# Editing a nanobody against an exonuclease

A loop methionine, set between a proline and two leucines, is the most distinctive residue at this site on the target, an exonuclease. The binder is a nanobody (VHH). All structures and outcomes here are computed, not measured, and each design is judged at its predicted interface.

Target sequence: MSKENYKFRCRASALGKIMGVRGLGKTGQGYVEEWLKEQIYGVRKEFTSKYTDKGNTNEDIAIDMAAASINEPMLLKNDEWFENDYIHGTPDVVLPKMIIDVKCSWDAFSFPLFEKDLPNKDYYWQLQAYMWLTGKSKGKVVYCLTETDHDNPQYKGVPNEKKVKVFDVAYDESAIEKIKERVNECNEYLKQLTNGN

Starting nanobody: EVQLVESGGGLVQPGRSLTLSCAASGFDVEKNLMGWYRQAPGKQRELVAAILGGFTYYADSVKGRFTISRDNAKNSIYLQMNSLRPEDTALYYCAAADNRRKAYYWGQGTQVTVSS

Numbering runs sequentially along each chain and follows no antibody scheme. Each design is made from the running best, initially the starting nanobody, and compared with it.

## Phe55 to Ile

Q: What happens when Phe55, in the binder's CDR2, becomes Ile?

A: Predicted affinity decreases, and the edit is dropped. A branched aliphatic side chain replaces the aromatic ring, but neither nanobody is placed reliably on the target, so contacts cannot explain the result.

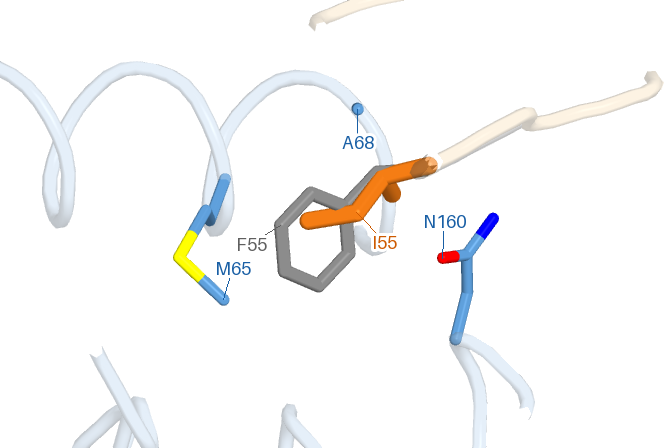
Phe55 to Ile, with the old binder laid onto the new pose, shows the old side chain in gray, the new one in orange and target Met65, Ala68 and Asn160 in blue. Only one of the repeated predictions is pictured each time, with dashes for its possible hydrogen bonds; the text goes by what most predictions agree on, which may be fewer bonds.

## Leu33 to Phe

Q: How does changing Leu33 to Phe in CDR1 affect the design?

A: It comes out behind in the prediction, so Leu33 stays. Phe is bulkier and more rigid than Leu, but the binding position remains too uncertain to show whether that matters.

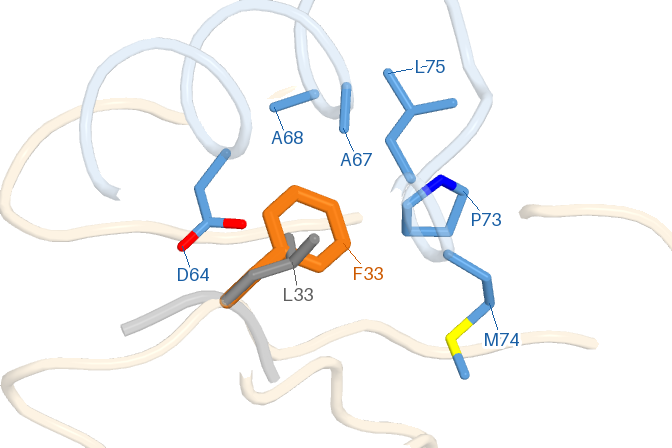
Leu33 to Phe is shown with target Asp64, Pro73 and Met74.

## Phe55 to Thr

Q: What follows from changing the binder's Phe55 to Thr?

A: The modelled interaction gets weaker, and the start remains the running best. Thr is small and polar, though there are no dependable contacts to compare before or after.

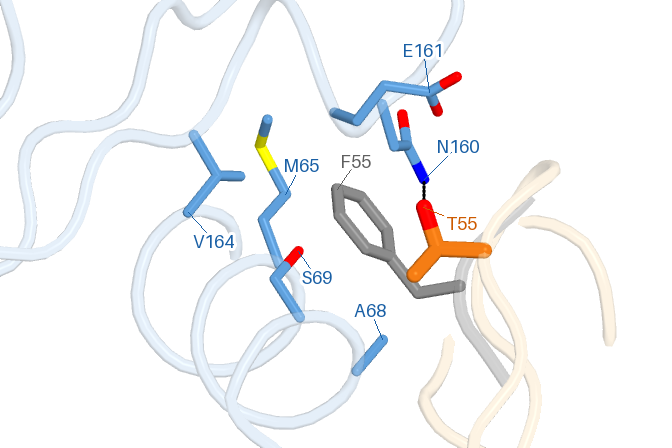
Phe55 to Thr appears with target Met65, Ala68, Ser69 and Asn160.

## Phe55 to Leu, Ala97 to Ser and Ala103 to Ile

Q: What if Phe55 to Leu comes with two CDR3 edits, Ala97 to Ser and Ala103 to Ile?

A: The result is a poorer predicted binder, and none of the edits is kept. They remove a ring, add a hydroxyl and add hydrophobic bulk, respectively. The placement is still unsettled, and their effects cannot be separated.

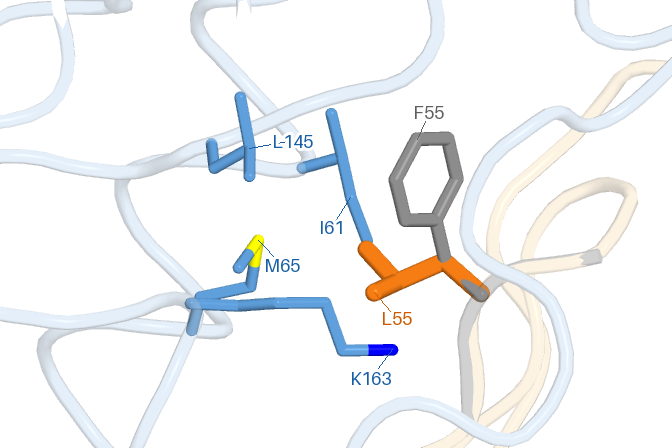
Phe55 to Leu is drawn with target Ile61, Met65, Leu145 and Lys163, the old binder overlaid on the new pose.

## Phe55 to Tyr

Q: How does the nanobody fare with Phe55 to Tyr?

A: Its predicted affinity decreases, so Phe55 is retained. Tyr keeps the ring and adds only a hydroxyl, but without a trustworthy complex the reason for the loss is unknown.

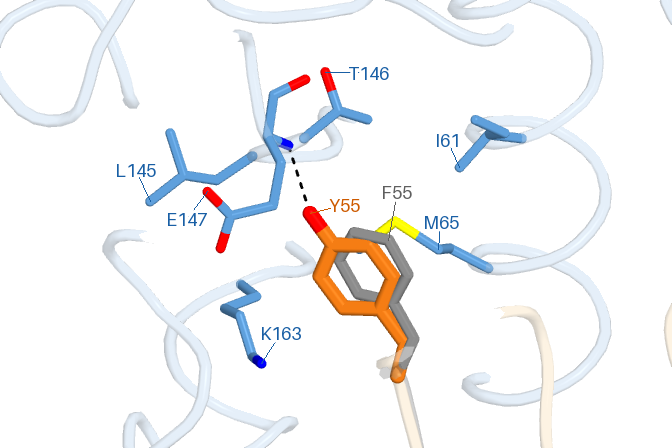
Phe55 to Tyr is shown with target Ile61, Met65, Leu145 and Lys163, the old binder superposed on the new pose.

## Phe55 to Val

Q: What does Phe55 to Val do to the binder?

A: This design falls behind the start in the prediction and is set aside. Val is hydrophobic but much shorter than Phe, and where it meets the target is unclear.

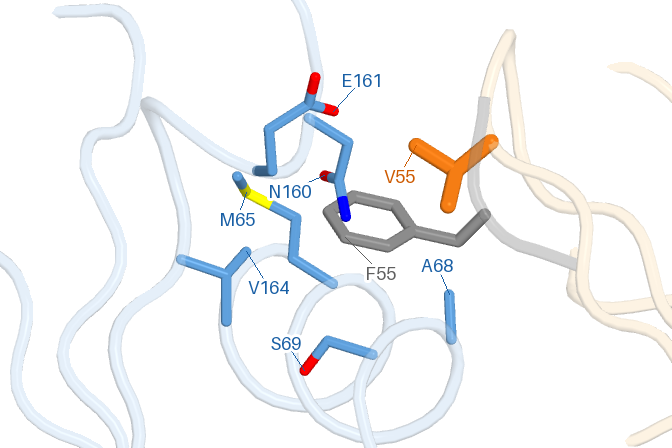
Phe55 to Val appears alongside target Met65, Ala68, Asn160 and Val164.

## Phe55 to Gly

Q: What is the effect of Phe55 to Gly, which removes this CDR2 side chain altogether?

A: The modelled interaction weakens, and the running best is unchanged. Gly allows a loop more freedom, but neither version docks convincingly enough to suggest a cause.

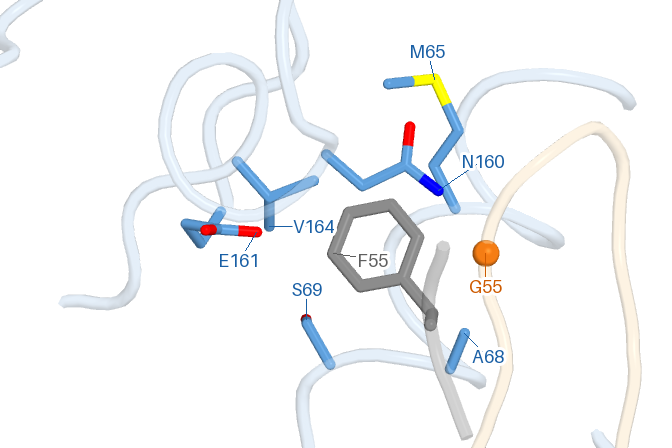
Phe55 to Gly is drawn with target Met65, Ala68, Ser69 and Asn160.

## Leu33 to Met

Q: What happens when Leu33 in CDR1 becomes Met?

A: Predicted affinity increases, and this design becomes the running best. The nanobody now has a well-defined position, with Met33 resting against the target's helical Asp64 and loop residues Pro73 and Met74. A flexible, unbranched side chain may fit between helix and loop more easily than branched Leu or the rigid Phe ring.

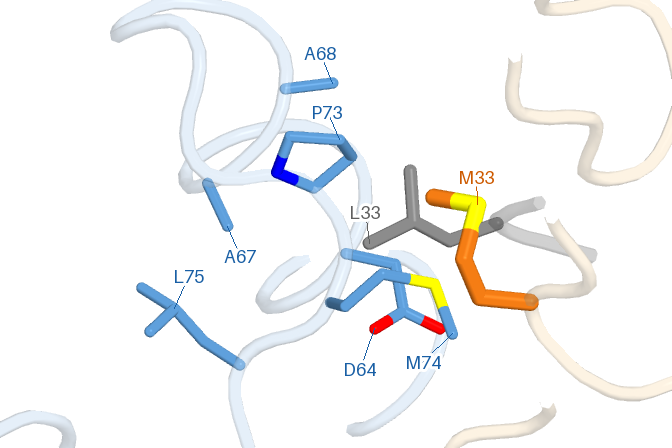
Leu33 to Met is shown among target Asp64, Ala68, Pro73 and Met74.

## Phe55 to Ile, Ala95 to Glu and Asn99 to Arg

Q: With Met33 in place, what comes of combining Phe55 to Ile with the CDR3 edits Ala95 to Glu and Asn99 to Arg?

A: The combination makes a poorer predicted binder and is discarded. Beforehand, binder Phe55 lies against target Met65 and Asn160, and Ala95 grazes target Met74. Binder Asn99 meets target Leu76 and hydrogen-bonds to the backbone of Lys77.

Afterwards the placement is uncertain again. Glu may bring an unwelcome charge near the methionine, and Arg may be too long to reproduce the hydrogen bond, but no single edit can be blamed.

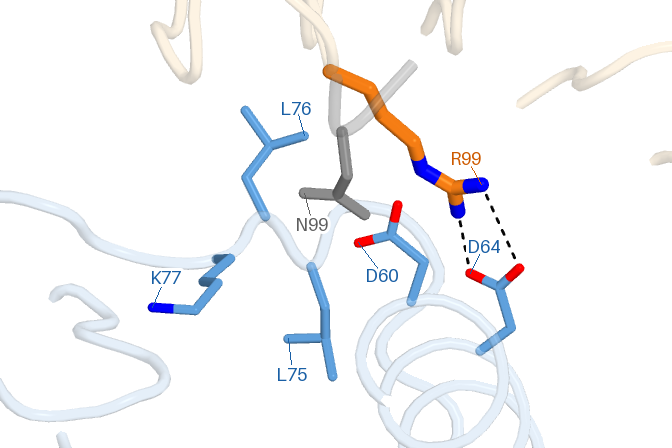
Asn99 to Arg appears with target Asp60, Asp64, Leu76 and Lys77.

## Lys102 to Arg

Q: How does the design respond to Lys102 to Arg in CDR3?

A: The modelled interaction gets much stronger, and Arg102 joins Met33 in the running best. Lys102 contacts target Asp79 and forms a salt bridge with it. Arg keeps the bridge and lies along target Lys77, despite their like charges. Elsewhere, binder Asn99 gains contact with target Ile63.

The broad, flat guanidinium group of Arg plausibly offers more packing surface while still pairing with the acid.

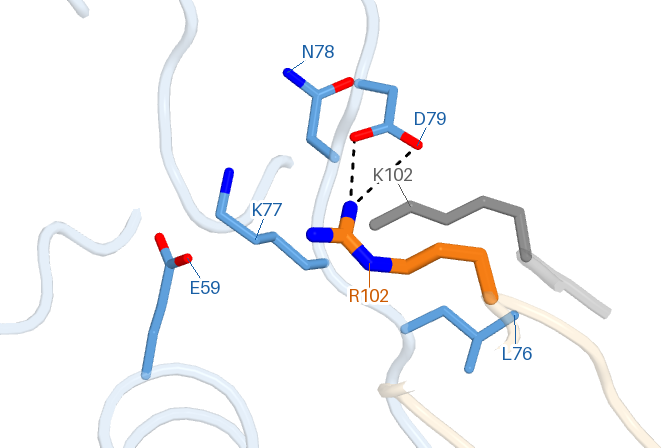
Lys102 to Arg is drawn with target Lys77, Asn78 and Asp79.

## Phe55 to Ile, with Met33 and Arg102 present

Q: What does Phe55 to Ile do in a binder carrying Met33 and Arg102?

A: Predicted affinity decreases, and Phe55 stays. In the running best, the ring sits against target Ala68 and Pro73, whereas Ile meets Met65 and Asn160. Binder Asn99 loses target Ile63, while Arg102 gains a salt bridge to target Asp60.

Since smaller residues and Tyr also trail Phe in earlier designs, this position seems to suit a wholly nonpolar aromatic ring.

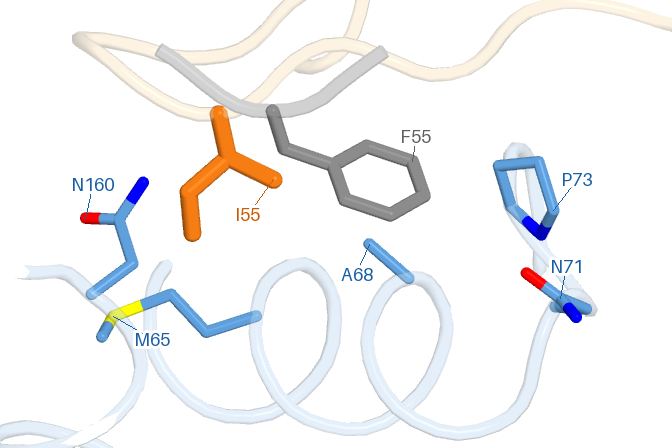
Phe55 to Ile is shown with target Met65, Ala68, Pro73 and Asn160.

## Asp98 to Glu

Q: What is the outcome of Asp98 to Glu, which lengthens an acidic CDR3 side chain?

A: The design comes out behind in the prediction and is not kept. Either residue only brushes target Leu76, so the local contacts do not explain the difference. Binder Arg102 again gains a salt bridge to target Asp60, showing that an extra ion pair need not improve a design.

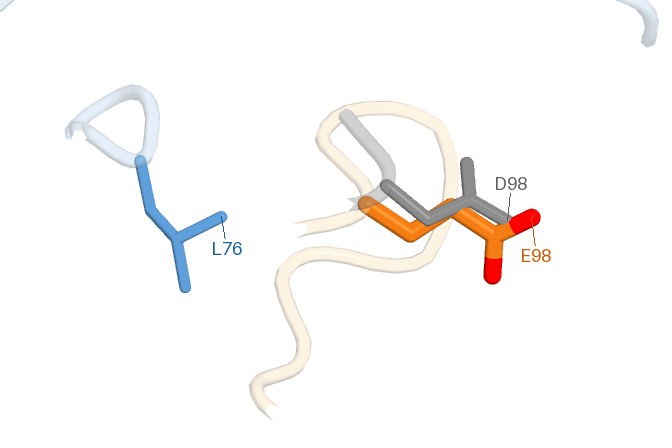
Asp98 to Glu appears beside target Leu76.

## Lys31 to Tyr, Ala97 to Leu and Arg100 to Lys

Q: What happens when Lys31 to Tyr in CDR1 accompanies Ala97 to Leu and Arg100 to Lys in CDR3?

A: This is a better predicted binder, and all three edits enter the running best. Lys31 has no consistent partner, whereas Tyr31 reaches target His150. Ala97 contacts only target Met74, while Leu97 also covers Leu75 and Leu76. Position 100 stays peripheral, with Arg skimming target Asp60 and Lys skimming Asp60 and Lys77.

Elsewhere, binder Leu52 gains contact with target Met65, and the backbones of binder Gly54 and Asn99 form hydrogen bonds to target Asn160 and Lys77, respectively. Asn99 loses target Ile63, and the charge of Arg102 no longer sits close to that of Lys77. Fuller coverage of the hydrophobic loop is a plausible contributor, but no edit is tested alone.

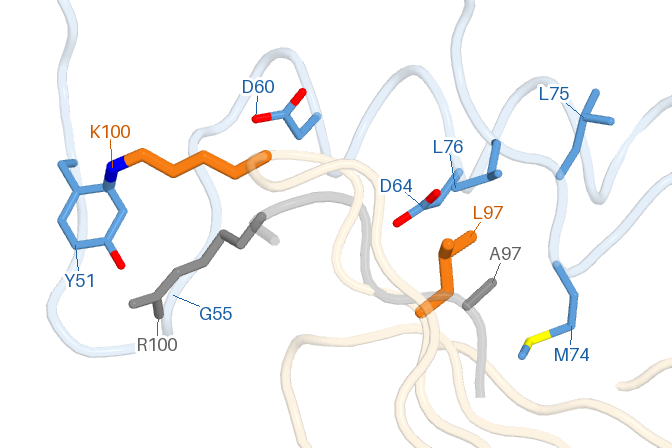
Ala97 to Leu and Arg100 to Lys are drawn with target Asp60, Met74, Leu75 and Leu76.

## Asn99 to Asp

Q: How does Asn99 to Asp, exchanging an amide for a carboxylate in CDR3, turn out?

A: The modelled interaction gets weaker, so Asn99 is retained. Asn hydrogen-bonds to target Asp64 and the backbone of Leu75 and Lys77, while nestling against Leu76 and Lys77. Asp holds no lasting contact, and the nanobody shifts.

Binder Tyr31 loses target His150, and Met33 and Leu52 lose target Asp64. In exchange, binder Leu47 and Phe55 meet target Pro73, and Arg101 forms a salt bridge with target Asp64. The likely problem is that a carboxylate cannot donate hydrogen bonds as the amide does, and is repelled by Asp64.

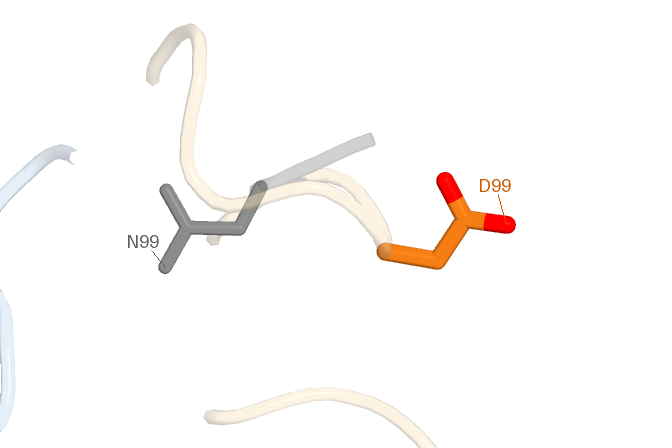
Asn99 to Asp is shown with the old binder laid onto the new pose and no target residue near enough to draw.

## Tyr57 to Arg

Q: What results from Tyr57 to Arg in CDR2?

A: Predicted affinity decreases sharply, and the edit is rejected. Tyr57 leans on target Asn71 and Pro73, but with Arg the nanobody has no reliable placement. Aromatic rings often stack well on proline, and a flexible, charged side chain probably cannot supply the same support.

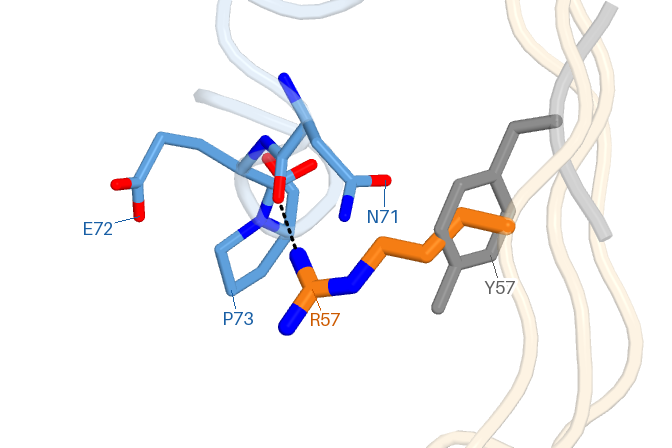
Tyr57 to Arg appears with target Asn71, Glu72 and Pro73.

## The final design

The overall best carries Lys31 to Tyr, Leu33 to Met, Ala97 to Leu, Arg100 to Lys and Lys102 to Arg. It is a far better predicted binder than the start, and its interface is modelled with confidence.

Final nanobody: EVQLVESGGGLVQPGRSLTLSCAASGFDVEYNMMGWYRQAPGKQRELVAAILGGFTYYADSVKGRFTISRDNAKNSIYLQMNSLRPEDTALYYCAALDNKRRAYYWGQGTQVTVSS

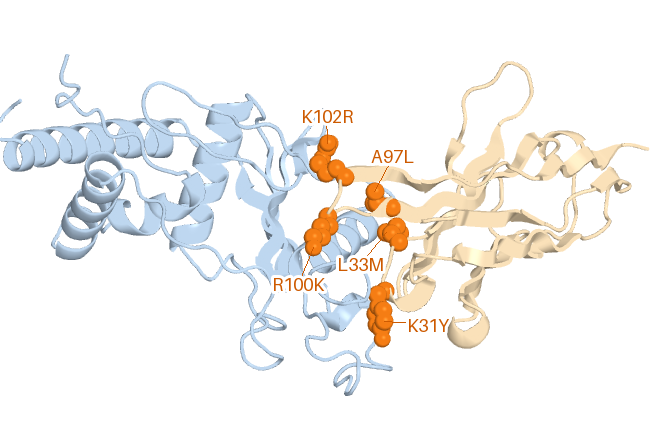
The whole final complex shows the target in pale blue and the binder in pale orange, with side chains that differ from the start as orange spheres.

## What this target wants from a binder

The predictions favor hydrophobic and aromatic coverage of the target loop from Pro73 to Leu76. At binder position 33, flexible Met is preferred to Leu or Phe, and it spans this loop and the helix at Asp64. Binder Tyr57 and Ala50 cover Pro73, while Leu97, Tyr104 and the framework residues Tyr37 and Leu47 surround Met74.

Around that patch, they favor specific polar partners: a neutral amide at binder position 99 for target Asp64 and the loop backbone, and Arg over Lys at 102 for target Lys77 and Asp79. Phe is preferred at binder position 55, where it finally meets target Ala68 and Asn160. Tyr31, Leu97 and Lys100 are supported only as a group.

The predictions argue against Arg at binder position 57, Asp at 99, Glu at 98, and smaller side chains or Tyr at 55. They also caution against giving up packing and hydrogen bonds for an extra salt bridge.